User: This nanobody covers a patch on a Fur family transcriptional regulator from Clostridium sardiniense: the end of one helix, the charged loop after it and part of the next helix.

Target: MDIEKILKDKNMKITKARMKILMILINEKEGMTAEELFDICRDENININLSTVYRTLDSFCDNNIIDKYLLEDGVSSYKLHSESHKHLLECDICHKEVEMPCPIGQIEELIKRQTGFTLTEHNIEIKGICEACKKTSQK

Starting nanobody: QVQLQESGGGLVQAGGSLRLSCAASGSTISLASMTWYRQAPGKQREWVATMRTNGRLKYASSVEGRFTLSRDNAKNTVYLQMNSLKPEDTAVYYCNLWINLKDYWGQGTQVTVSS

Predicted starting complex, target first:
Amino acid sequence: MDIEKILKDKNMKITKARMKILMILINEKEGMTAEELFDICRDENININLSTVYRTLDSFCDNNIIDKYLLEDGVSSYKLHSESHKHLLECDICHKEVEMPCPIGQIEELIKRQTGFTLTEHNIEIKGICEACKKTSQK
Amino acid sequence: QVQLQESGGGLVQAGGSLRLSCAASGSTISLASMTWYRQAPGKQREWVATMRTNGRLKYASSVEGRFTLSRDNAKNTVYLQMNSLKPEDTAVYYCNLWINLKDYWGQGTQVTVSS
Repeated sequence: MDIEKILKDKNMKITKARMKILMILINEKEGMTAEELFDICRDENININLSTVYRTLDSFCDNNIIDKYLLEDGVSSYKLHSESHKHLLECDICHKEVEMPCPIGQIEELIKRQTGFTLTEHNIEIKGICEACKKTSQK
Repeated sequence: QVQLQESGGGLVQAGGSLRLSCAASGSTISLASMTWYRQAPGKQREWVATMRTNGRLKYASSVEGRFTLSRDNAKNTVYLQMNSLKPEDTAVYYCNLWINLKDYWGQGTQVTVSS
């Protein structure tokens, strides 16, 4: 994962706070709260205050870099947008492969809310027909 | 290339202890999320314990108070100390590393607890 490319592709200025917060989030499967991110930065002697963490997270949400979701206790947690880890789709007709964002974060929250289960593993296999082949078939 | 090497499994009597090790290469574990899973014969793989990137430890209720995670950053190794072992703890134990949005798995180490 190239963190600088993520920021550059969104026309965002590269700053110490943005780089550090993204580095933490790409290595954290469960996501993190703003306070957890702040505590890591403070423990590493990175001069970033909590208000800067919140502004950074808000900017990342606005640019679809991360997703925000509520924990059971009402505290917000932040996780890299599912486009940042991907699965391959293969067209049944032309065999073109396309990367898709992993939907697992939303699925995990739904499952936990409805059943109380914490997922330990997922395996998503998706097959379909690409838009080009679909249009050709209709014409 | 990230690789995980598990060790420390074996046969032990109920009430005994084992320490599992998961040594990583090709990556720095202090920047990653590390998880132990186990799979008993005929059962689904089950979550055991997680060390989050901030060092916070989480345990399954079935092992809390008996199992302890720790790490040695100099050796790039995570440990699972398993105390007060029960026959129900018999399983193949797998370590998992989540880094840069990818899962990495060890080969598994057998733990057998006899009564």

How do they meet?

Model: All structures and changes in binding here are computed, not measured, and numbering runs sequentially along each chain. The binder's CDR1 touches target Asn27, CDR2 faces the acidic Glu28, Glu30 and Glu36, and CDR3 lies along Met1 and Ile26 through Lys29. Each step is compared with the working design, the best so far.

User: What does binder Asn100 to Gly do in CDR3?

Model: Computed binding holds steady, so the replacement is not kept. Glycine loses the contacts with target Met1 but retains backbone hydrogen bonds to Ile26 and Asn27, suggesting the backbone matters most here.

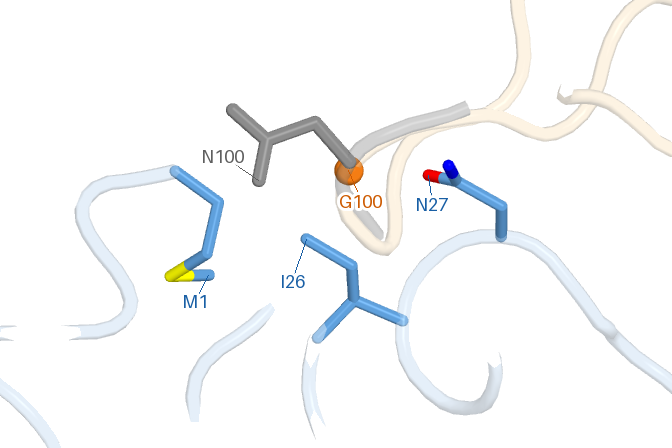
Asn100 to Gly near target Met1, Ile26 and Asn27, with the old side chain gray, the new orange and target residues blue. Throughout, dashed lines are the polar contacts of just the one model drawn; a bond that most other predictions lack is treated as absent in the text.

User: And Trp98 to Leu with Asp103 to Ser, both in CDR3?

Model: The pair is predicted to diminish binding and is dropped. Tryptophan lies against target Asn27, Glu28 and Lys29, and aspartate forms a salt bridge with Lys29. The variant has no reliable pose; losing either the ring or the charge could be responsible.

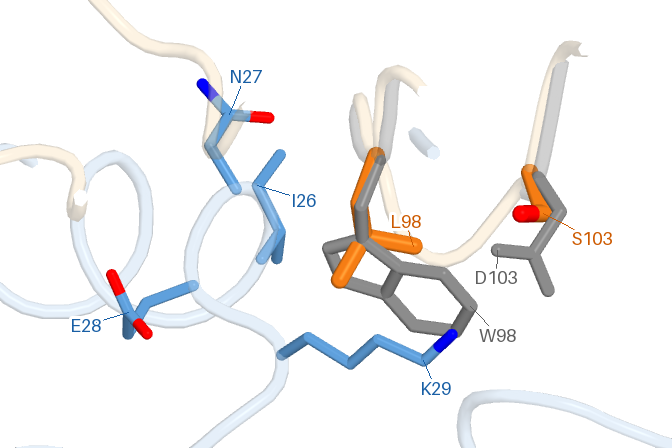
Trp98 to Leu and Asp103 to Ser, overlaid on the earlier pose beside target Ile26 through Lys29.

User: What about Ser33 to Arg in CDR1, with Thr53 to Ser and Lys58 to Leu in CDR2?

Model: Computed binding goes down, and the starting design stays. The original residues bond to target Asn27, Glu28 and Glu30, respectively. Leucine cannot make lysine's salt bridge, but with the variant's placement uncertain, no single cause stands out.

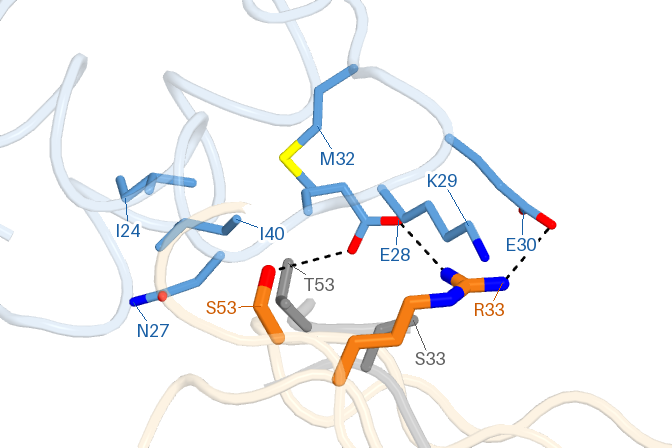
Thr53 to Ser and Ser33 to Arg near target Asn27 through Glu30.

User: Suppose Leu31 to Gln in CDR1 joins Thr50 to His and Asn54 to His in CDR2?

Model: Predicted binding is about the same, so none is kept. Gln31 preserves the backbone bond to target Asn27. His50 bonds to Glu28 and rests on Glu30, which threonine only grazes, while His54 keeps Ile40 but leaves Met32. Binder Arg52 and Lys58 lose their salt bridges to Glu30, perhaps cancelling the gains.

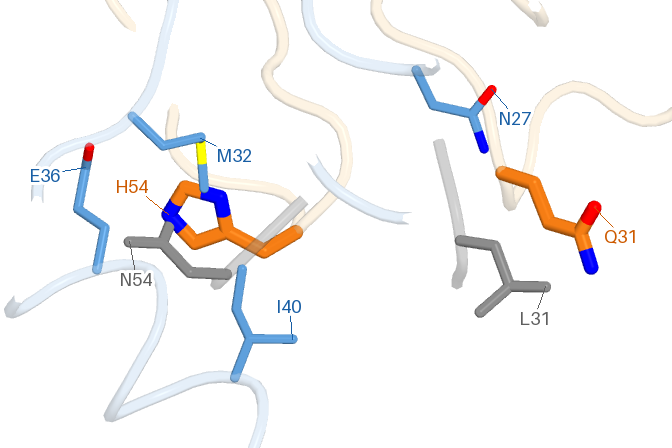
Asn54 to His and Leu31 to Gln with target Asn27, Met32, Glu36 and Ile40.

User: How do Leu101 to Trp and Asp103 to Leu fare in CDR3?

Model: They are predicted to diminish binding and are discarded. Leucine at 101 nestles against target Met1, Ile26 and Leu80, where tryptophan may be too bulky, and Leu103 cannot pair with Lys29. No dependable pose emerges to test either idea.

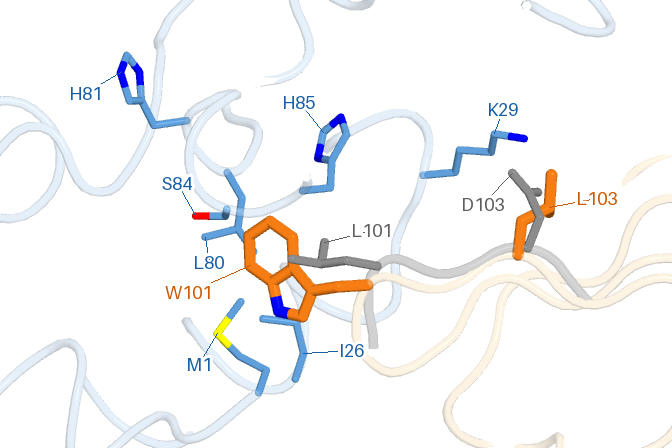
Leu101 to Trp and Asp103 to Leu, overlaid on the earlier pose near target Ile26, Lys29 and Leu80.

User: And Ala32 to Val in CDR1 with Leu101 to Gly?

Model: Computed binding scarcely moves, and neither is adopted. Valine fits against target Asn27 more closely than alanine. Glycine gives up leucine's packing but keeps the backbone bond to Ile26, so that packing may be dispensable, or valine may compensate.

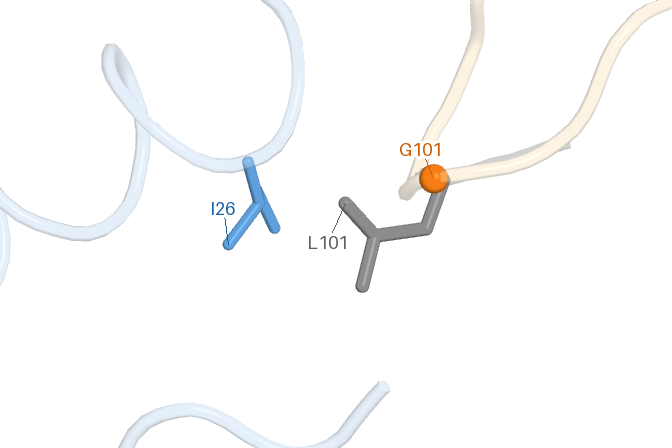
Leu101 to Gly beside target Ile26.

User: What comes of Leu31 to Phe with Asn100 to Lys?

Model: Predicted binding stays level, leaving the working design unchanged. Phenylalanine reaches target Glu44, and lysine trades Met1 for packing on Ile26. Both retain their backbone bonds, which may explain the tolerance.

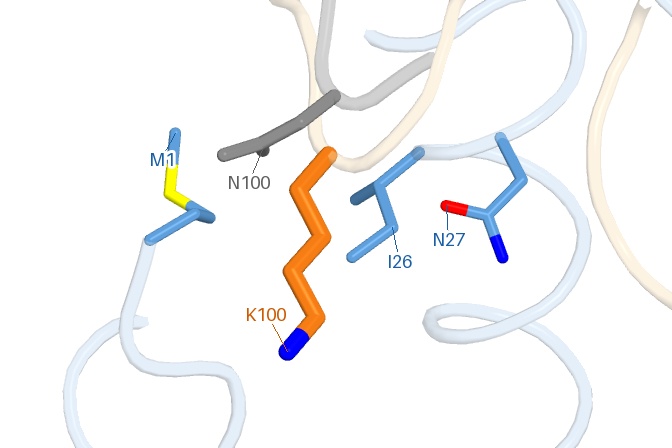
Asn100 to Lys near target Met1, Ile26 and Asn27.

User: What about Thr53 to Ser with Ile99 to Arg in CDR3?

Model: Computed binding goes down, so both are dropped. Threonine and isoleucine each press against target Asn27; serine removes a methyl group and arginine adds a long, charged chain. The variant cannot be placed with confidence, so the cause stays open.

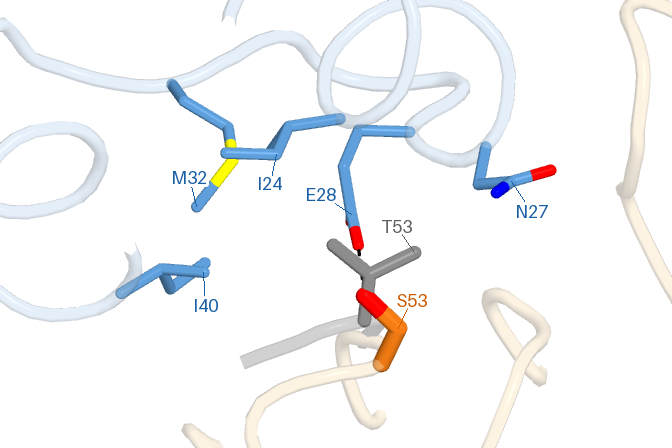
Thr53 to Ser near target Ile24, Asn27 and Glu28.

User: And Trp98 to Tyr with Leu101 to Thr?

Model: This step is predicted to boost binding and becomes the working design. Tyrosine covers target Asn27 through Lys29 as tryptophan does. Threonine keeps Met1 and Ile26 but leaves Leu80. Smaller polar residues may suit this surface, though the contacts don't explain the gain or show which replacement supplies it.

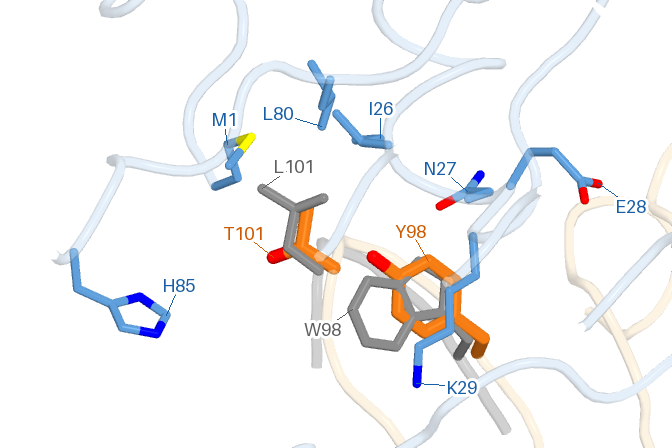
Leu101 to Thr and Trp98 to Tyr with target Met1, Ile26 through Lys29, and Leu80.

User: What does Asn54 to Ser do alone?

Model: Computed binding is essentially unchanged, and asparagine stays. The shorter serine touches target Ile40 but no longer Met32, a contact that appears to matter little.

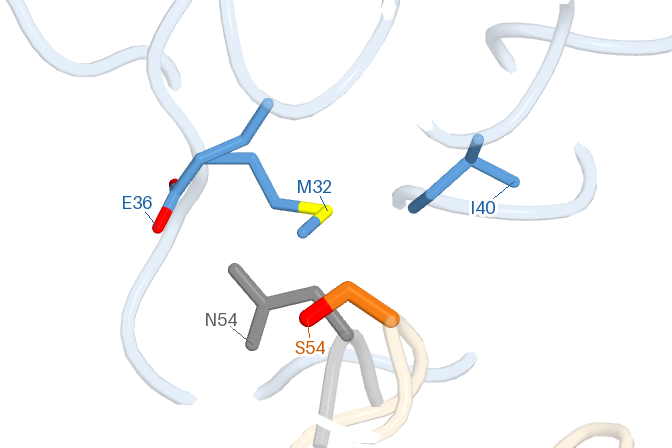
Asn54 to Ser near target Met32, Glu36 and Ile40.

User: And Leu31 to Tyr?

Model: It makes no real difference to predicted binding and is not kept. Like leucine, glutamine and phenylalanine here, tyrosine bonds to target Asn27 through its backbone, so the side chain seems unimportant.

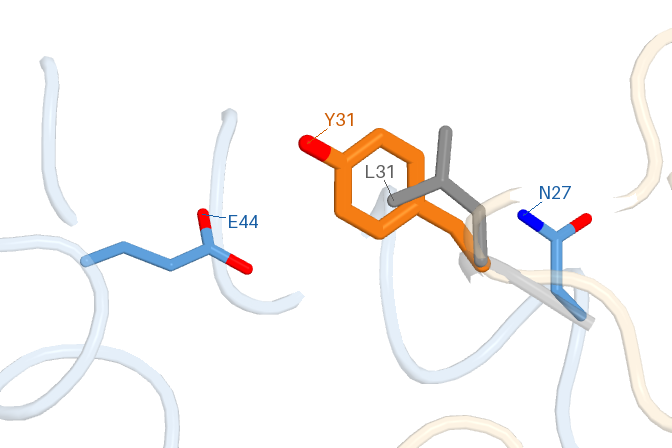
Leu31 to Tyr with target Asn27 and Glu44.

User: What about Thr53 to Ile?

Model: Computed binding goes up, and isoleucine is carried forward. The pose shifts, and threonine's side-chain hydrogen bond to target Glu28 disappears while the backbone bond survives. Isoleucine adds packing against Ile24 and Met32, so covering this nonpolar spot probably outweighs the lost bond.

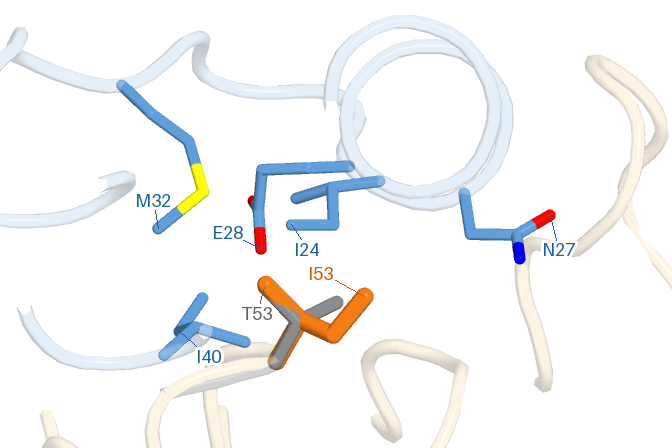
Thr53 to Ile among target Ile24, Asn27, Glu28, Met32 and Ile40.

User: What happens with Ala32 to His, Arg52 to Lys and Asn54 to Ser?

Model: Together they are predicted to boost binding greatly, and all enter the working design. Histidine packs and hydrogen-bonds against target Asn27, which alanine hardly reaches. Lysine keeps arginine's links to Gly31 and Glu36, but touches Glu28 and Glu30 without salt bridges. Serine leaves Met32 and Ile40 to bond with Glu36.

Binder Ser33 and framework Tyr37 also gain hydrogen bonds to target Lys29, while Leu31 releases Asn27 and Ile53 leaves Met32. The new polar network may explain the gain. Ser54 alone was neutral earlier, and no single replacement can take the credit.

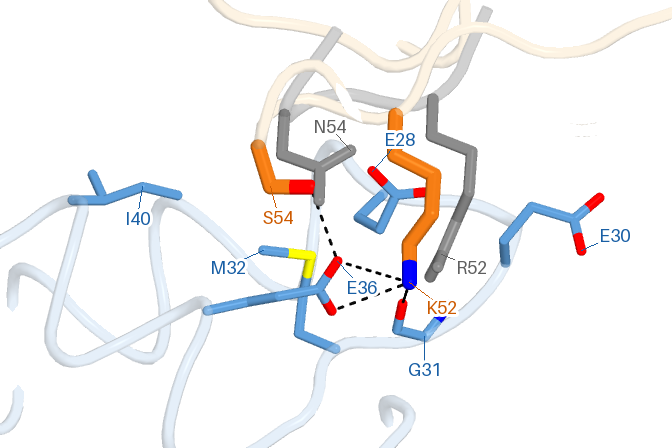
Arg52 to Lys and Asn54 to Ser near target Glu28, Glu30, Gly31 and Glu36.

User: And Ser33 to Pro with Tyr98 to Phe?

Model: Computed binding goes down sharply, so neither is kept. Proline, lacking both a backbone NH and a hydroxyl, loses serine's bonds to target Asn27 and Lys29. Phenylalanine still covers Asn27 through Lys29 but leaves Ile26, and binder Asn100 loses its backbone bond there. Proline is a plausible cause, but is not tested alone.

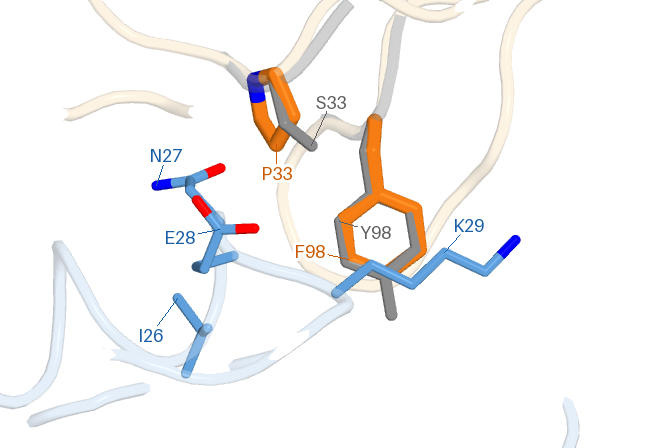
Tyr98 to Phe and Ser33 to Pro beside target Ile26 through Lys29.

User: What does Ser54 to Asp do?

Model: It is predicted to diminish binding greatly, and serine stays. Aspartate touches target Met32 and Ile40, but puts a negative charge beside Glu36, serine's hydrogen-bond partner. Repulsion probably drives the accompanying shift in pose, in which binder Lys58 loses Glu30 and Arg56 gains a salt bridge to Asp39.

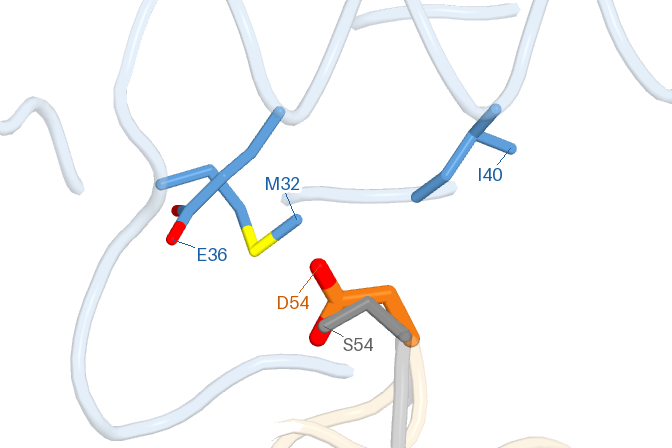
Ser54 to Asp near target Met32, Glu36 and Ile40.

User: How about Lys58 to Tyr with Thr101 to Gly?

Model: Computed binding goes down steeply, and both are dropped. Tyrosine finds no lasting contact in place of the salt bridge to target Glu30. Glycine sheds the packing on Met1 and Ile26 but keeps its backbone bond. Its earlier tolerance points toward the lost lysine, though that was in a different design.

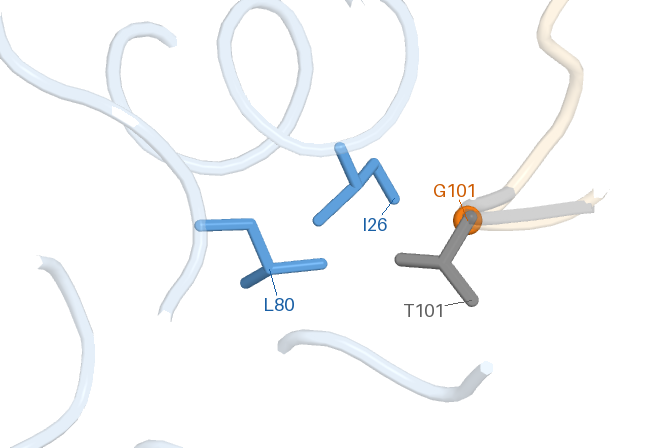
Thr101 to Gly with target Ile26 and Leu80.

User: And Ser33 to Lys, Ser54 to Asp and Arg56 to Asp in CDR2?

Model: These are predicted to diminish binding severely and are not kept. Binder Ser54 and Arg56 both hold target Glu36, which aspartates would likely repel, and lysine may crowd Ser33's place by Asn27 through Lys29. Without a trustworthy pose, these remain inferences.

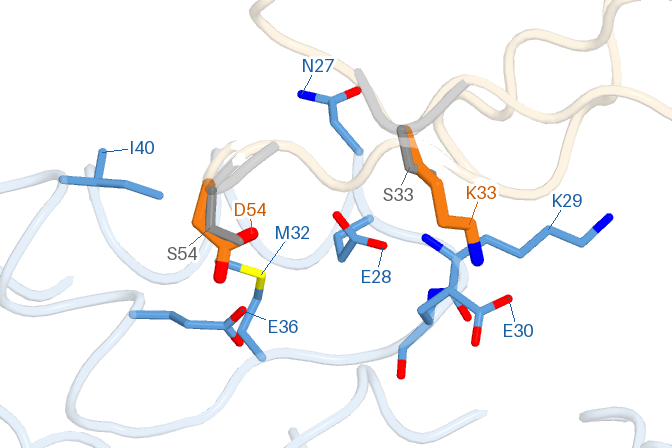
Ser33 to Lys and Ser54 to Asp, overlaid on the earlier pose near target Asn27 through Glu30 and Glu36.

User: Which design comes out best, and what does this target want?

Model: The best carries Ala32 to His, Arg52 to Lys, Thr53 to Ile, Asn54 to Ser, Trp98 to Tyr and Leu101 to Thr. Its modelled interface is confident, and its predicted binding is far stronger than the start's.

Final nanobody: QVQLQESGGGLVQAGGSLRLSCAASGSTISLHSMTWYRQAPGKQREWVATMKISGRLKYASSVEGRFTLSRDNAKNTVYLQMNSLKPEDTAVYYCNLYINTKDYWGQGTQVTVSS

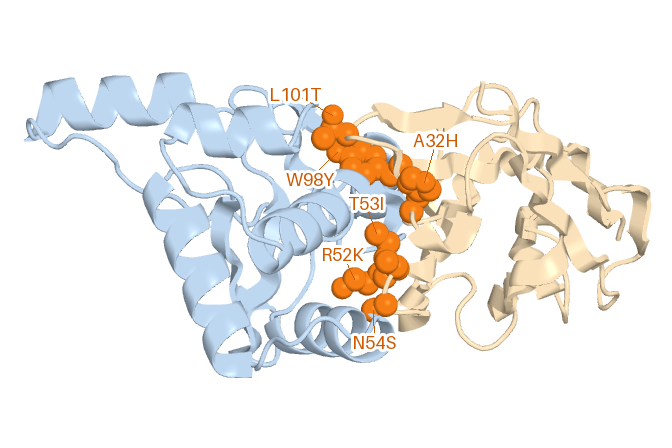
The final complex, with the target pale blue, the binder pale orange and side chains that differ from the start as orange spheres.

The predictions favor a binder that grips target Ile26 through Lys29 with backbone bonds from positions 33, 53, 100 and 101. Around these, they favor histidine at 32, serine at 33, nonpolar isoleucine at 53, tyrosine at 98 and threonine at 101, with Asp103 pairing with target Lys29. Facing target Glu30 and Glu36, they favor positive side chains at binder 52, 56 and 58 and a small neutral hydrogen-bond donor at 54. The side chains at 31 and 100 appear freer to vary.

The clearest thing to avoid is negative charge at binder 54. On evidence from combined replacements only, the predictions also disfavor proline or long side chains at 33, tryptophan at 101, and removing the charges at 56, 58 or 103.